# Tuning a minibinder against the molybdate-binding protein ModA

Target, ModA from Actinomycetota: MVFAAASLTEAFTDLGKQYEAEHEGSTVEFSFGSSSDLAAQIDQGAPADVFASADEANMERVVGAGMADGEPEEFAGNVLEIAVPQGNPGNVRGLADFSNGDLRLAICDLAAPCGNAAREVFSKAGVGASIDSYEPDVKSVLTKVELGEVDAGLVYHSDVLAAGDPIESIAIPARDEVVSTYPIVVVKDAGDPEGGREFIKLVLSDQGQAELGKWGFREP

Starting binder, 94 residues: MEFRLRFNGGRKSKTFLLPLPDGNDAILIIEIRSDGDLEVKIKKSTDNEVSDSAELDLPDGATSASLTLDDEKITLEFEYDDDDDLTAIIARID

Here is the predicted structure of the unmutated complex.
């Protein structure tokens, strides 16, 4: 069982299939969600073998609770982008438009990695943001944008690539950019710690890194 | 530090996320009551918990207000359109 950040859904699903092809008779099961929710579940004793976080802070919670087996390893990076519905019906041009209370705007809950990253982006940009919806994870933000329920949201570059044609994106200027660092670890008392270590080895391998790059993740 | 926040005059309530100089953030909540009076709430978050807050009730047509949040002075200026609907808030954090 791999507990992984929602932003890893496509890449880790593909890596799970690669793992199963290389380890006959094995299956990889995933629980995708916000790293804050997953870290809380692990700290409460949820049966996980591997935890992959979208930020260092939630990994530090797991380590600080004594729930990590060994040292976490950084395996990827990601950045936020502005996602808008196809056609950009709200005429969103950039971060400054997040101060426009006439727009319907979504980010992740502030406890989630994507929400904390959004907060840092607004801080760097000097933007006071009018947020209409706080979503539990980045895929939930993406869904509201795809359905046109909001005029814009902040999601990861990887989420934009995964969504494709139903949305358009606007890059955040480099000076306002926040790079989220993704760490991974075997969970203490994992039911299958060896399988967990082998999955992490795949993630860190040239093959795993190429798969992450395909989905728009940056090197650590 | 200054934020210009646009406010739709037809809305009764709006929430703004304001990044603070110390790396934390505040949540500014503006409510327009049925009599036109303004309720202003501001909450500072540290580590995802409210660490300080302030609240003011202002008369209809108020043009400014001052608050202190964790020893930081916050000043608000309120702008209205020709129909006396609130259209913008300028928040300054010293």
């Amino acid at each position: 069982m791999v507990f992984a950040a929602a932003s890893l859904t496509e890449a880790f699903t593909d890596l799970g299939k690669q793992y199963e092809a290389e380890h006959e008779g094995s299956t990889v099961e995933f629980s995708f969600g916000s790293s804050s929710d997953l870290a809380a579940q692990i700290d409460q004793g949820a049966p996980a073998d591997v935890f992959a976080s979208a930020d260092e802070a939630n990994m530090e919670r797991v380590v600080g609770a004594g729930m990590a087996d060994g040292e976490p390893e950084e395996f990827a990076g990601n950045v936020l982008e502005i996602a808008v519905p196809q056609g950009n019906p709200g005429n969103v041009r950039g971060l400054a438009d997040f101060s426009n209370g006439d727009l319907r705007l979504a980010i992740c809950d502030l406890a989630a990695p994507c929400g904390n990253a959004a907060r840092e982006v607004f801080s760097k940009a000097g933007v006071g943001a009018s947020i209409d919806s706080y979503e539990p994870d980045v895929k939930s933000v993406l869904t509201k944008v795809e359905l046109g329920e909001v005029d814009a949201g902040l999601v990861y570059h990887s989420d934009v690539l995964a969504a494709g044609d139903p949305i358009e994106s606007i890059a955040i200027p480099a000076r306002d950019e926040v790079v989220s660092t993704y760490p991974i670890v075997v969970v203490k008392d994992a039911g299958d710690p060896e399988g967990g270590r082998e999955f992490i080895k795949l993630v860190l391998s040239d093959q795993g890194q190429a798969e992450l790059g395909k989905w728009g993740f940056r090197e650590p | 530090m200054e934020f210009r926040l646009r406010f739709n005059g037809g809305r009764k309530s709006k929430t703004f996320l304001l990044p603070l100089p110390d790396g934390n953030d505040a949540i500014l909540i503006i409510e327009i009551r049925s009599d036109g009076d303004l309720e202003v709430k501001i909450k500072k978050s540290t580590d995802n918990e409210v660490s300080d807050s302030a609240e003011l009730d202002l008369p209809d047509g108020a043009t400014s207000a001052s608050l202190t949040l964790d020893d930081e002075k916050i000043t608000l200026e309120f702008e209205y359109d020709d129909d006396d609907d609130l259209t913008a808030i300028i928040a300054r954090i010293d």

The site consists mostly of two target loops, around G101 and G128, beside a helix carrying R119, F122 and S123. The starting binder meets it mainly with three strands, pairing backbones through its R6 and L17. Every change below is to the binder, and the starting sequence is the first working design.

All structures and effects on binding are a model's predictions, not measurements.

## Variant 1

Problem: Does changing F to T at position 3 and P to S at position 19 leave binding intact?

Solution: No, predicted binding is impaired. Binder F3 lies across target G126, V127 and G128, whereas threonine reaches only G128, hydrogen bonding to its backbone. Serine 19 keeps target S123 but loses F122. Reduced nonpolar contact at either position may be responsible.

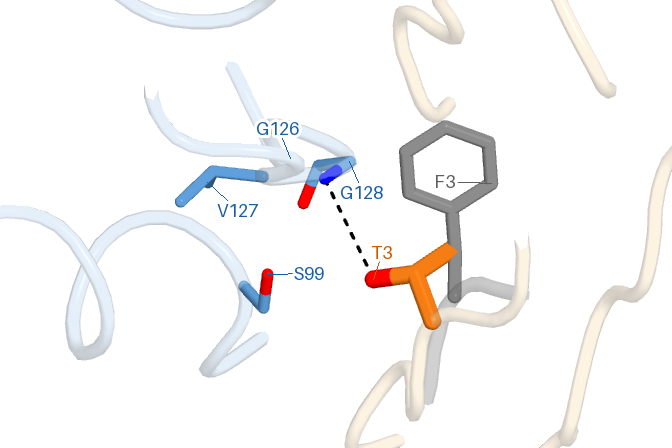
F to T at position 3 beside target G126, V127 and G128, with the old side chain gray, the new one orange and target residues blue. Throughout, dashed lines are the polar contacts of just the one model drawn; some don't hold up in repeat predictions, and the text doesn't count them.

## Variant 2

Problem: Is affinity likely to rise or fall with F to Q at position 3, R to Q at position 6 and P to T at position 19?

Solution: It is predicted to fall sharply. The original residues touch both target loops and the helix. With all three replaced, the binder cannot be placed reliably, so no single change can be blamed.

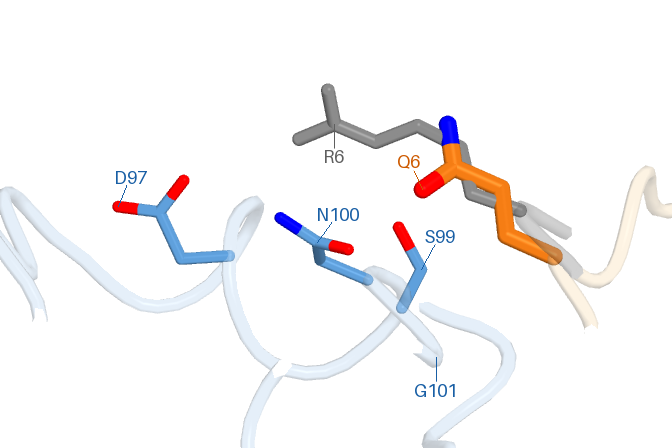
R to Q at position 6, with target D97, S99, N100 and G101.

## Variant 3

Problem: Do N to S at position 8, N to E at position 48 and E to K at position 72 hurt binding?

Solution: No, they are predicted to help, and all three enter the working design. Binder loop residue N8 merely rests against target D102, while serine hydrogen bonds to it through backbone and side chain. Binder R11 gains a salt bridge to D102, and M1 and L20 pick up target S123 and R119. Positions 48 and 72 make no lasting contact, so serine is the likeliest contributor, though it is not tested alone.

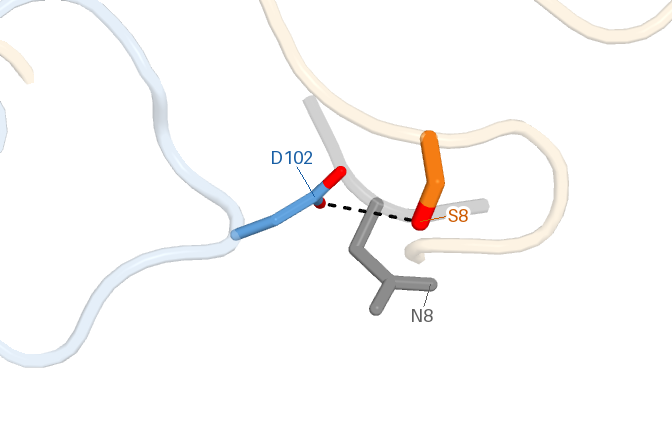
N to S at position 8, with target D102.

## Variant 4

Problem: Judge R to Y at position 6: does binding drop?

Solution: No, modelled binding holds steady, and the working design keeps arginine. Tyrosine gives up the salt bridge to target D97 but hydrogen bonds to the A96 backbone. Backbone pairing with target S99 and G101 survives and may matter more than the charge.

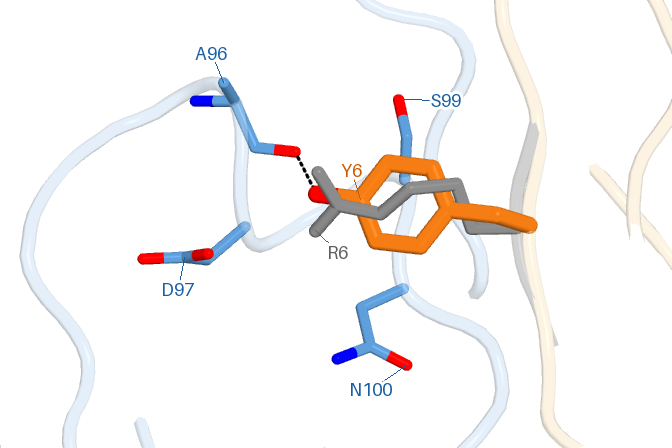
R to Y at position 6, with target A96, D97, S99 and N100.

## Variant 5

Problem: Does F to L at position 3 reduce affinity?

Solution: Yes, predicted affinity decreases. Leucine keeps target G126 and V127 but misses G128, and binder M1 and L20 lose their helix contacts. Glycines leave the backbone exposed, so a flat ring probably covers this loop better than a branched side chain.

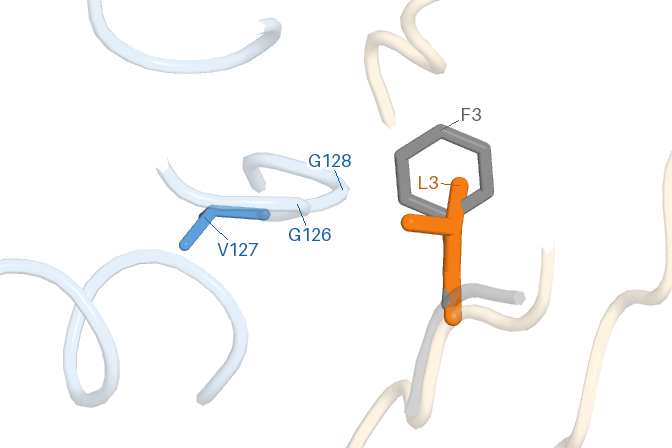
F to L at position 3, with target G126, V127 and G128.

## Variant 6

Problem: Would R to M at positions 6 and 11, with L to A at position 18, help or hurt?

Solution: Hurt, by prediction. The uncharged methionines forfeit salt bridges to target D97 and D102, and alanine loses a glancing contact with G128. Several helix contacts also disappear. Since variant 4 tolerates losing the D97 bridge, the cost may lie elsewhere.

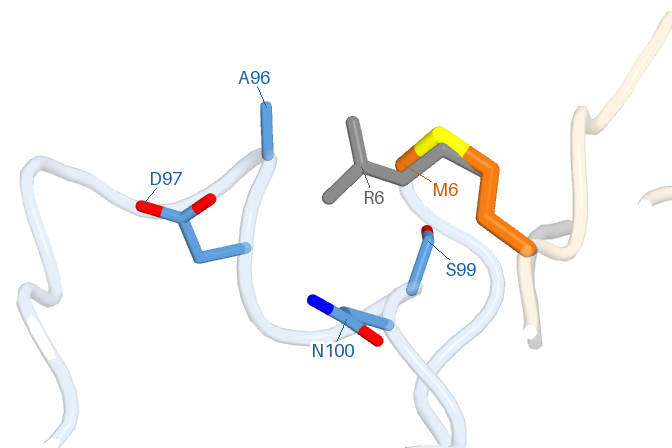
R to M at position 6, with target A96, D97, S99 and N100.

## Variant 7

Problem: Do R to E at position 4 and L to Q at position 20 leave binding intact?

Solution: Yes, computed binding is essentially untouched, and neither change is kept. These strand positions bond to target S99 and R119 through their backbones before and after, which probably explains the tolerance. Binder R6 loses target D97 and N100 without evident cost.

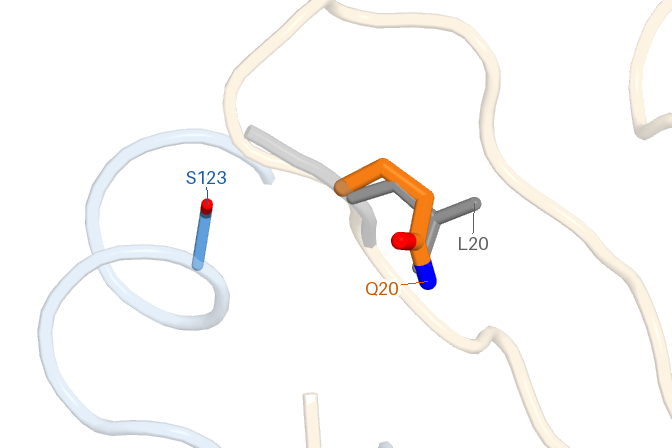
L to Q at position 20, with target S123.

## Variant 8

Problem: Is affinity likely to be gained or lost with R to Y at position 11, F to Y at position 16 and P to A at position 19?

Solution: A loss is expected. Tyrosine 11 touches target D102 but cannot replace the salt bridge, while position 16 stays against S130. Alanine 19 loses target V127, though it adds R119 and a backbone hydrogen bond to S123. The missing charge or proline ring could explain the decline.

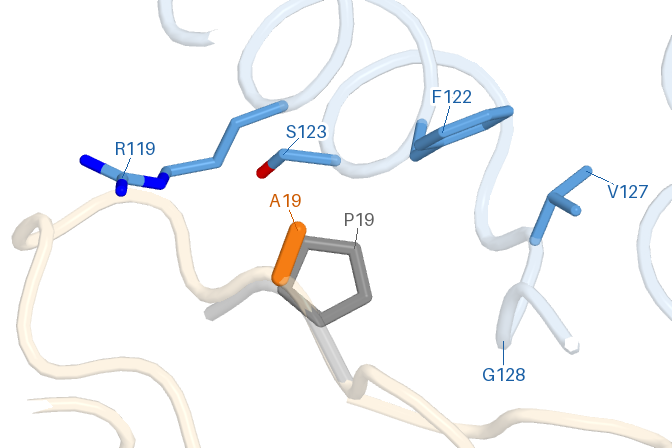
P to A at position 19, with target R119, F122, S123 and V127.

## Variant 9

Problem: Do F to W at position 3, R to S at position 6 and F to T at position 7 hurt binding?

Solution: No, predicted binding is essentially unchanged, and the working design stands. Tryptophan covers target V127 and G128, consistent with a preference for aromatic rings. Serine preserves the backbone pairing, and position 7 remains peripheral. Binder R11 loses its bridge to target D102, suggesting that this bridge is not indispensable.

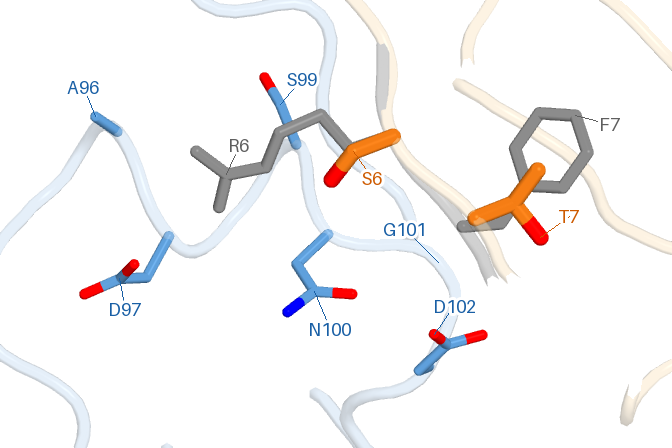
R to S at position 6 and F to T at position 7, with target D97, S99, G101 and D102.

## Variant 10

Problem: Judge S to P at position 8: does binding drop?

Solution: No, modelled binding climbs, and proline joins the working design. It trades serine's hydrogen bonds for packing against target G101 and D102, while the backbone of binder G9 now bonds to D102. Proline may hold the loop in a favorable shape, outweighing a few lost contacts and the approach of binder R11 to the likewise positive target R104.

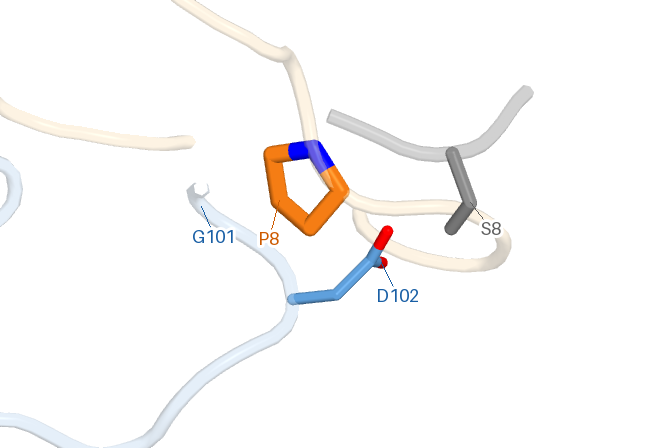
S to P at position 8, with target G101 and D102.

## Variant 11

Problem: Do R to L at position 6, L to A at position 17 and D to H at position 25 reduce affinity?

Solution: Yes, predicted affinity falls steeply. The binder adopts another pose, against target R93, H157, I170 and R218. Binder L17 no longer meets target L110, and the D25 salt bridge to target R119 is gone. Altering three strands at once probably removes too much support for the original placement.

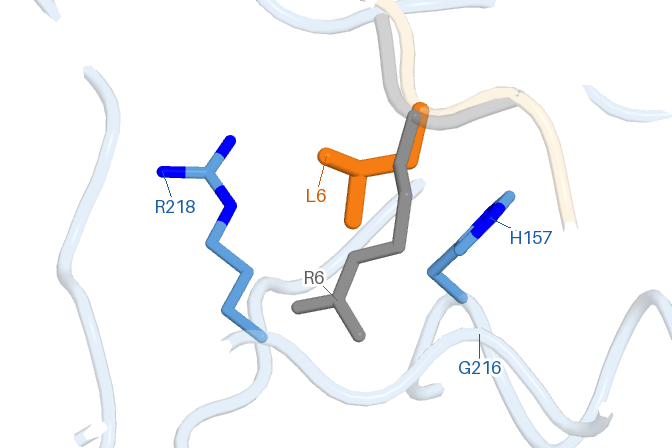
R to L at position 6, with the old binder laid onto the new pose near target H157, G216 and R218.

## Variant 12

Problem: Would M to R at position 1 and S to L at position 45 help or hurt?

Solution: They are predicted to help, and the working design takes both. Methionine only grazes the target, whereas arginine hydrogen bonds to the S123 backbone and rests on G126. Binder R6, G23 and E48 gain contacts with target N100, R119 and A111, respectively. Position 45 just brushes target L110 either way, so arginine looks more influential, but the changes are not separated.

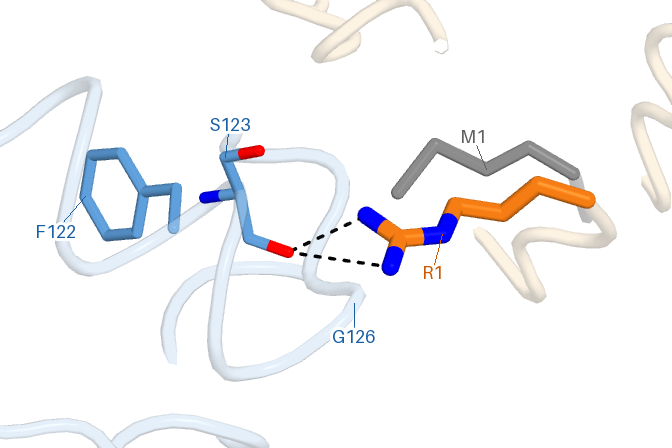
M to R at position 1, with target F122, S123 and G126.

## Variant 13

Problem: Do R to Y at position 6 and P to A at position 19 leave binding intact?

Solution: No, they impair computed binding. Alanine loses proline's packing against target F122 and V127, a plausible cause. Tyrosine is neutral in variant 4, but here it removes a hydrogen bond to target N100 and a salt bridge to D102, so it may share the blame.

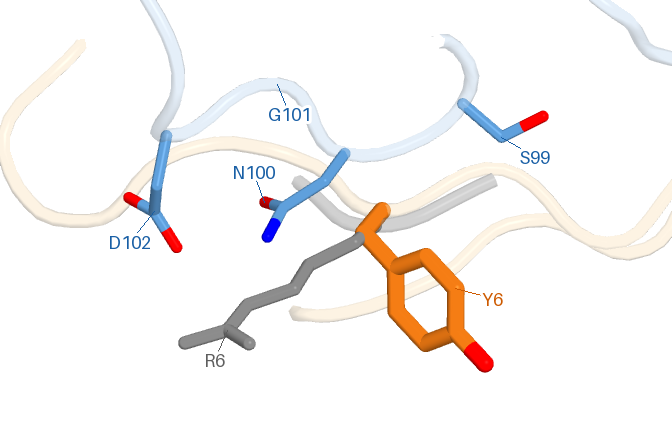
R to Y at position 6, with target S99, N100, G101 and D102.

## Variant 14

Problem: Is affinity likely to rise or fall with R to N at position 6, F to Y at position 16 and G to R at position 23?

Solution: A large fall is expected. Asparagine retains only the backbone pairing, while tyrosine still meets target S130. Binder positions 23 and 25 both lose target R119, perhaps because the new arginine repels it or distorts the third strand. New contacts along the second strand apparently cannot compensate.

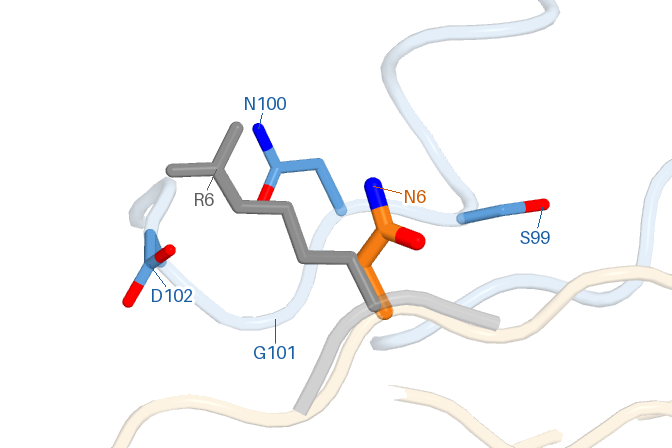
R to N at position 6, with target S99, N100, G101 and D102.

## Variant 15

Problem: Do R to K at position 1 and L to I at position 5 hurt binding?

Solution: Yes, predicted binding suffers greatly. Lysine keeps the charge but loses target S123 and G126, suggesting that arginine's reach and hydrogen bonding matter. Isoleucine, branched nearer the backbone, only skims target G128 where leucine packs against it. Either change could dominate.

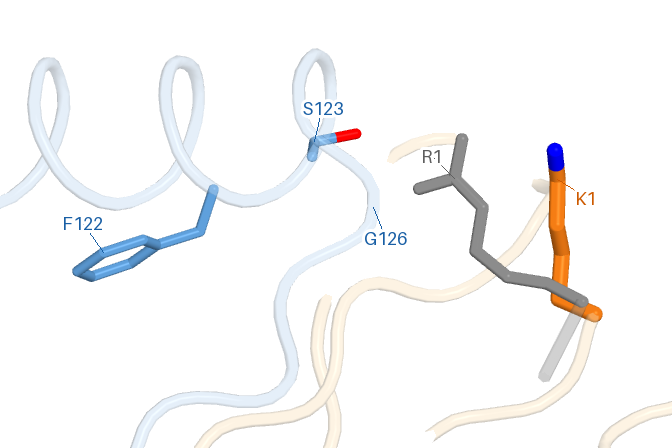
R to K at position 1, with target F122, S123 and G126.

## Variant 16

Problem: Judge F to P at position 3, K to M at position 14 and D to P at position 25: does binding drop?

Solution: Yes, modelled binding drops heavily. Proline 3 touches only target G128. Methionine loses lysine's bonds to target S130 and D132, and proline 25 cannot form the salt bridge to R119. The prolines may also disrupt their strands.

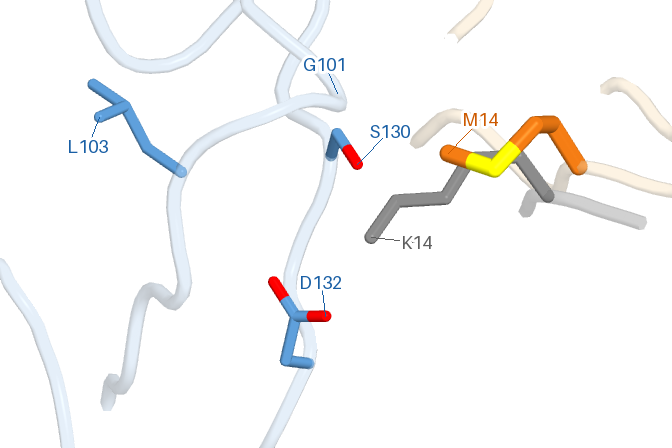
K to M at position 14, with target G101, L103, S130 and D132.

## What does this target want?

The best design is variant 12, which includes the changes from variants 3 and 10, with proline superseding serine at position 8. It is predicted to bind far better than the start, with a confidently modelled interface.

Final binder: REFRLRFPGGRKSKTFLLPLPDGNDAILIIEIRSDGDLEVKIKKLTDEEVSDSAELDLPDGATSASLTLDDKKITLEFEYDDDDDLTAIIARID

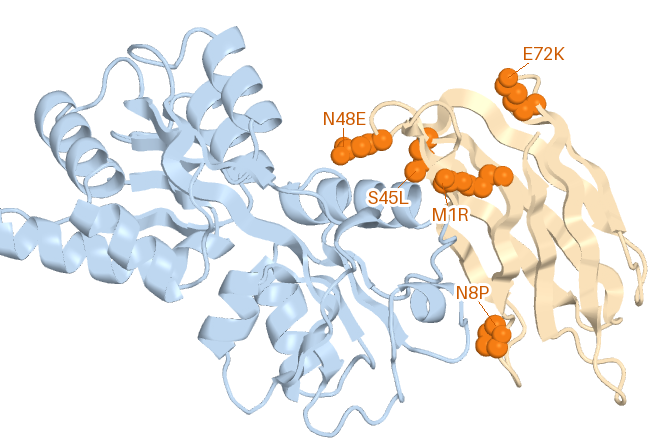
The final complex, with the target pale blue, the binder pale orange and side chains that differ from the start as orange spheres.

The predictions favor strands that pair with the target's backbone, binder position 6 with S99 and G101, and position 17 with A129. Single changes support phenylalanine over leucine at position 3, across target G126 to G128, and proline over serine at position 8, against target G101 and D102.

Combined changes suggest, less firmly, keeping binder R1 for the target's S123 backbone, and nonpolar L5, L17 and P19 for target G128, L110 and F122, respectively. They also favor complementary charges, with binder K14 facing target D132 and binder D25 facing target R119.

Binder positions 4 and 20 appear tolerant, as does position 6 before it engages target D102. The predictions argue against shrinking the packing residues, putting positive charge beside target R119, adding prolines to the contact strands, or assuming that similar side chains are interchangeable.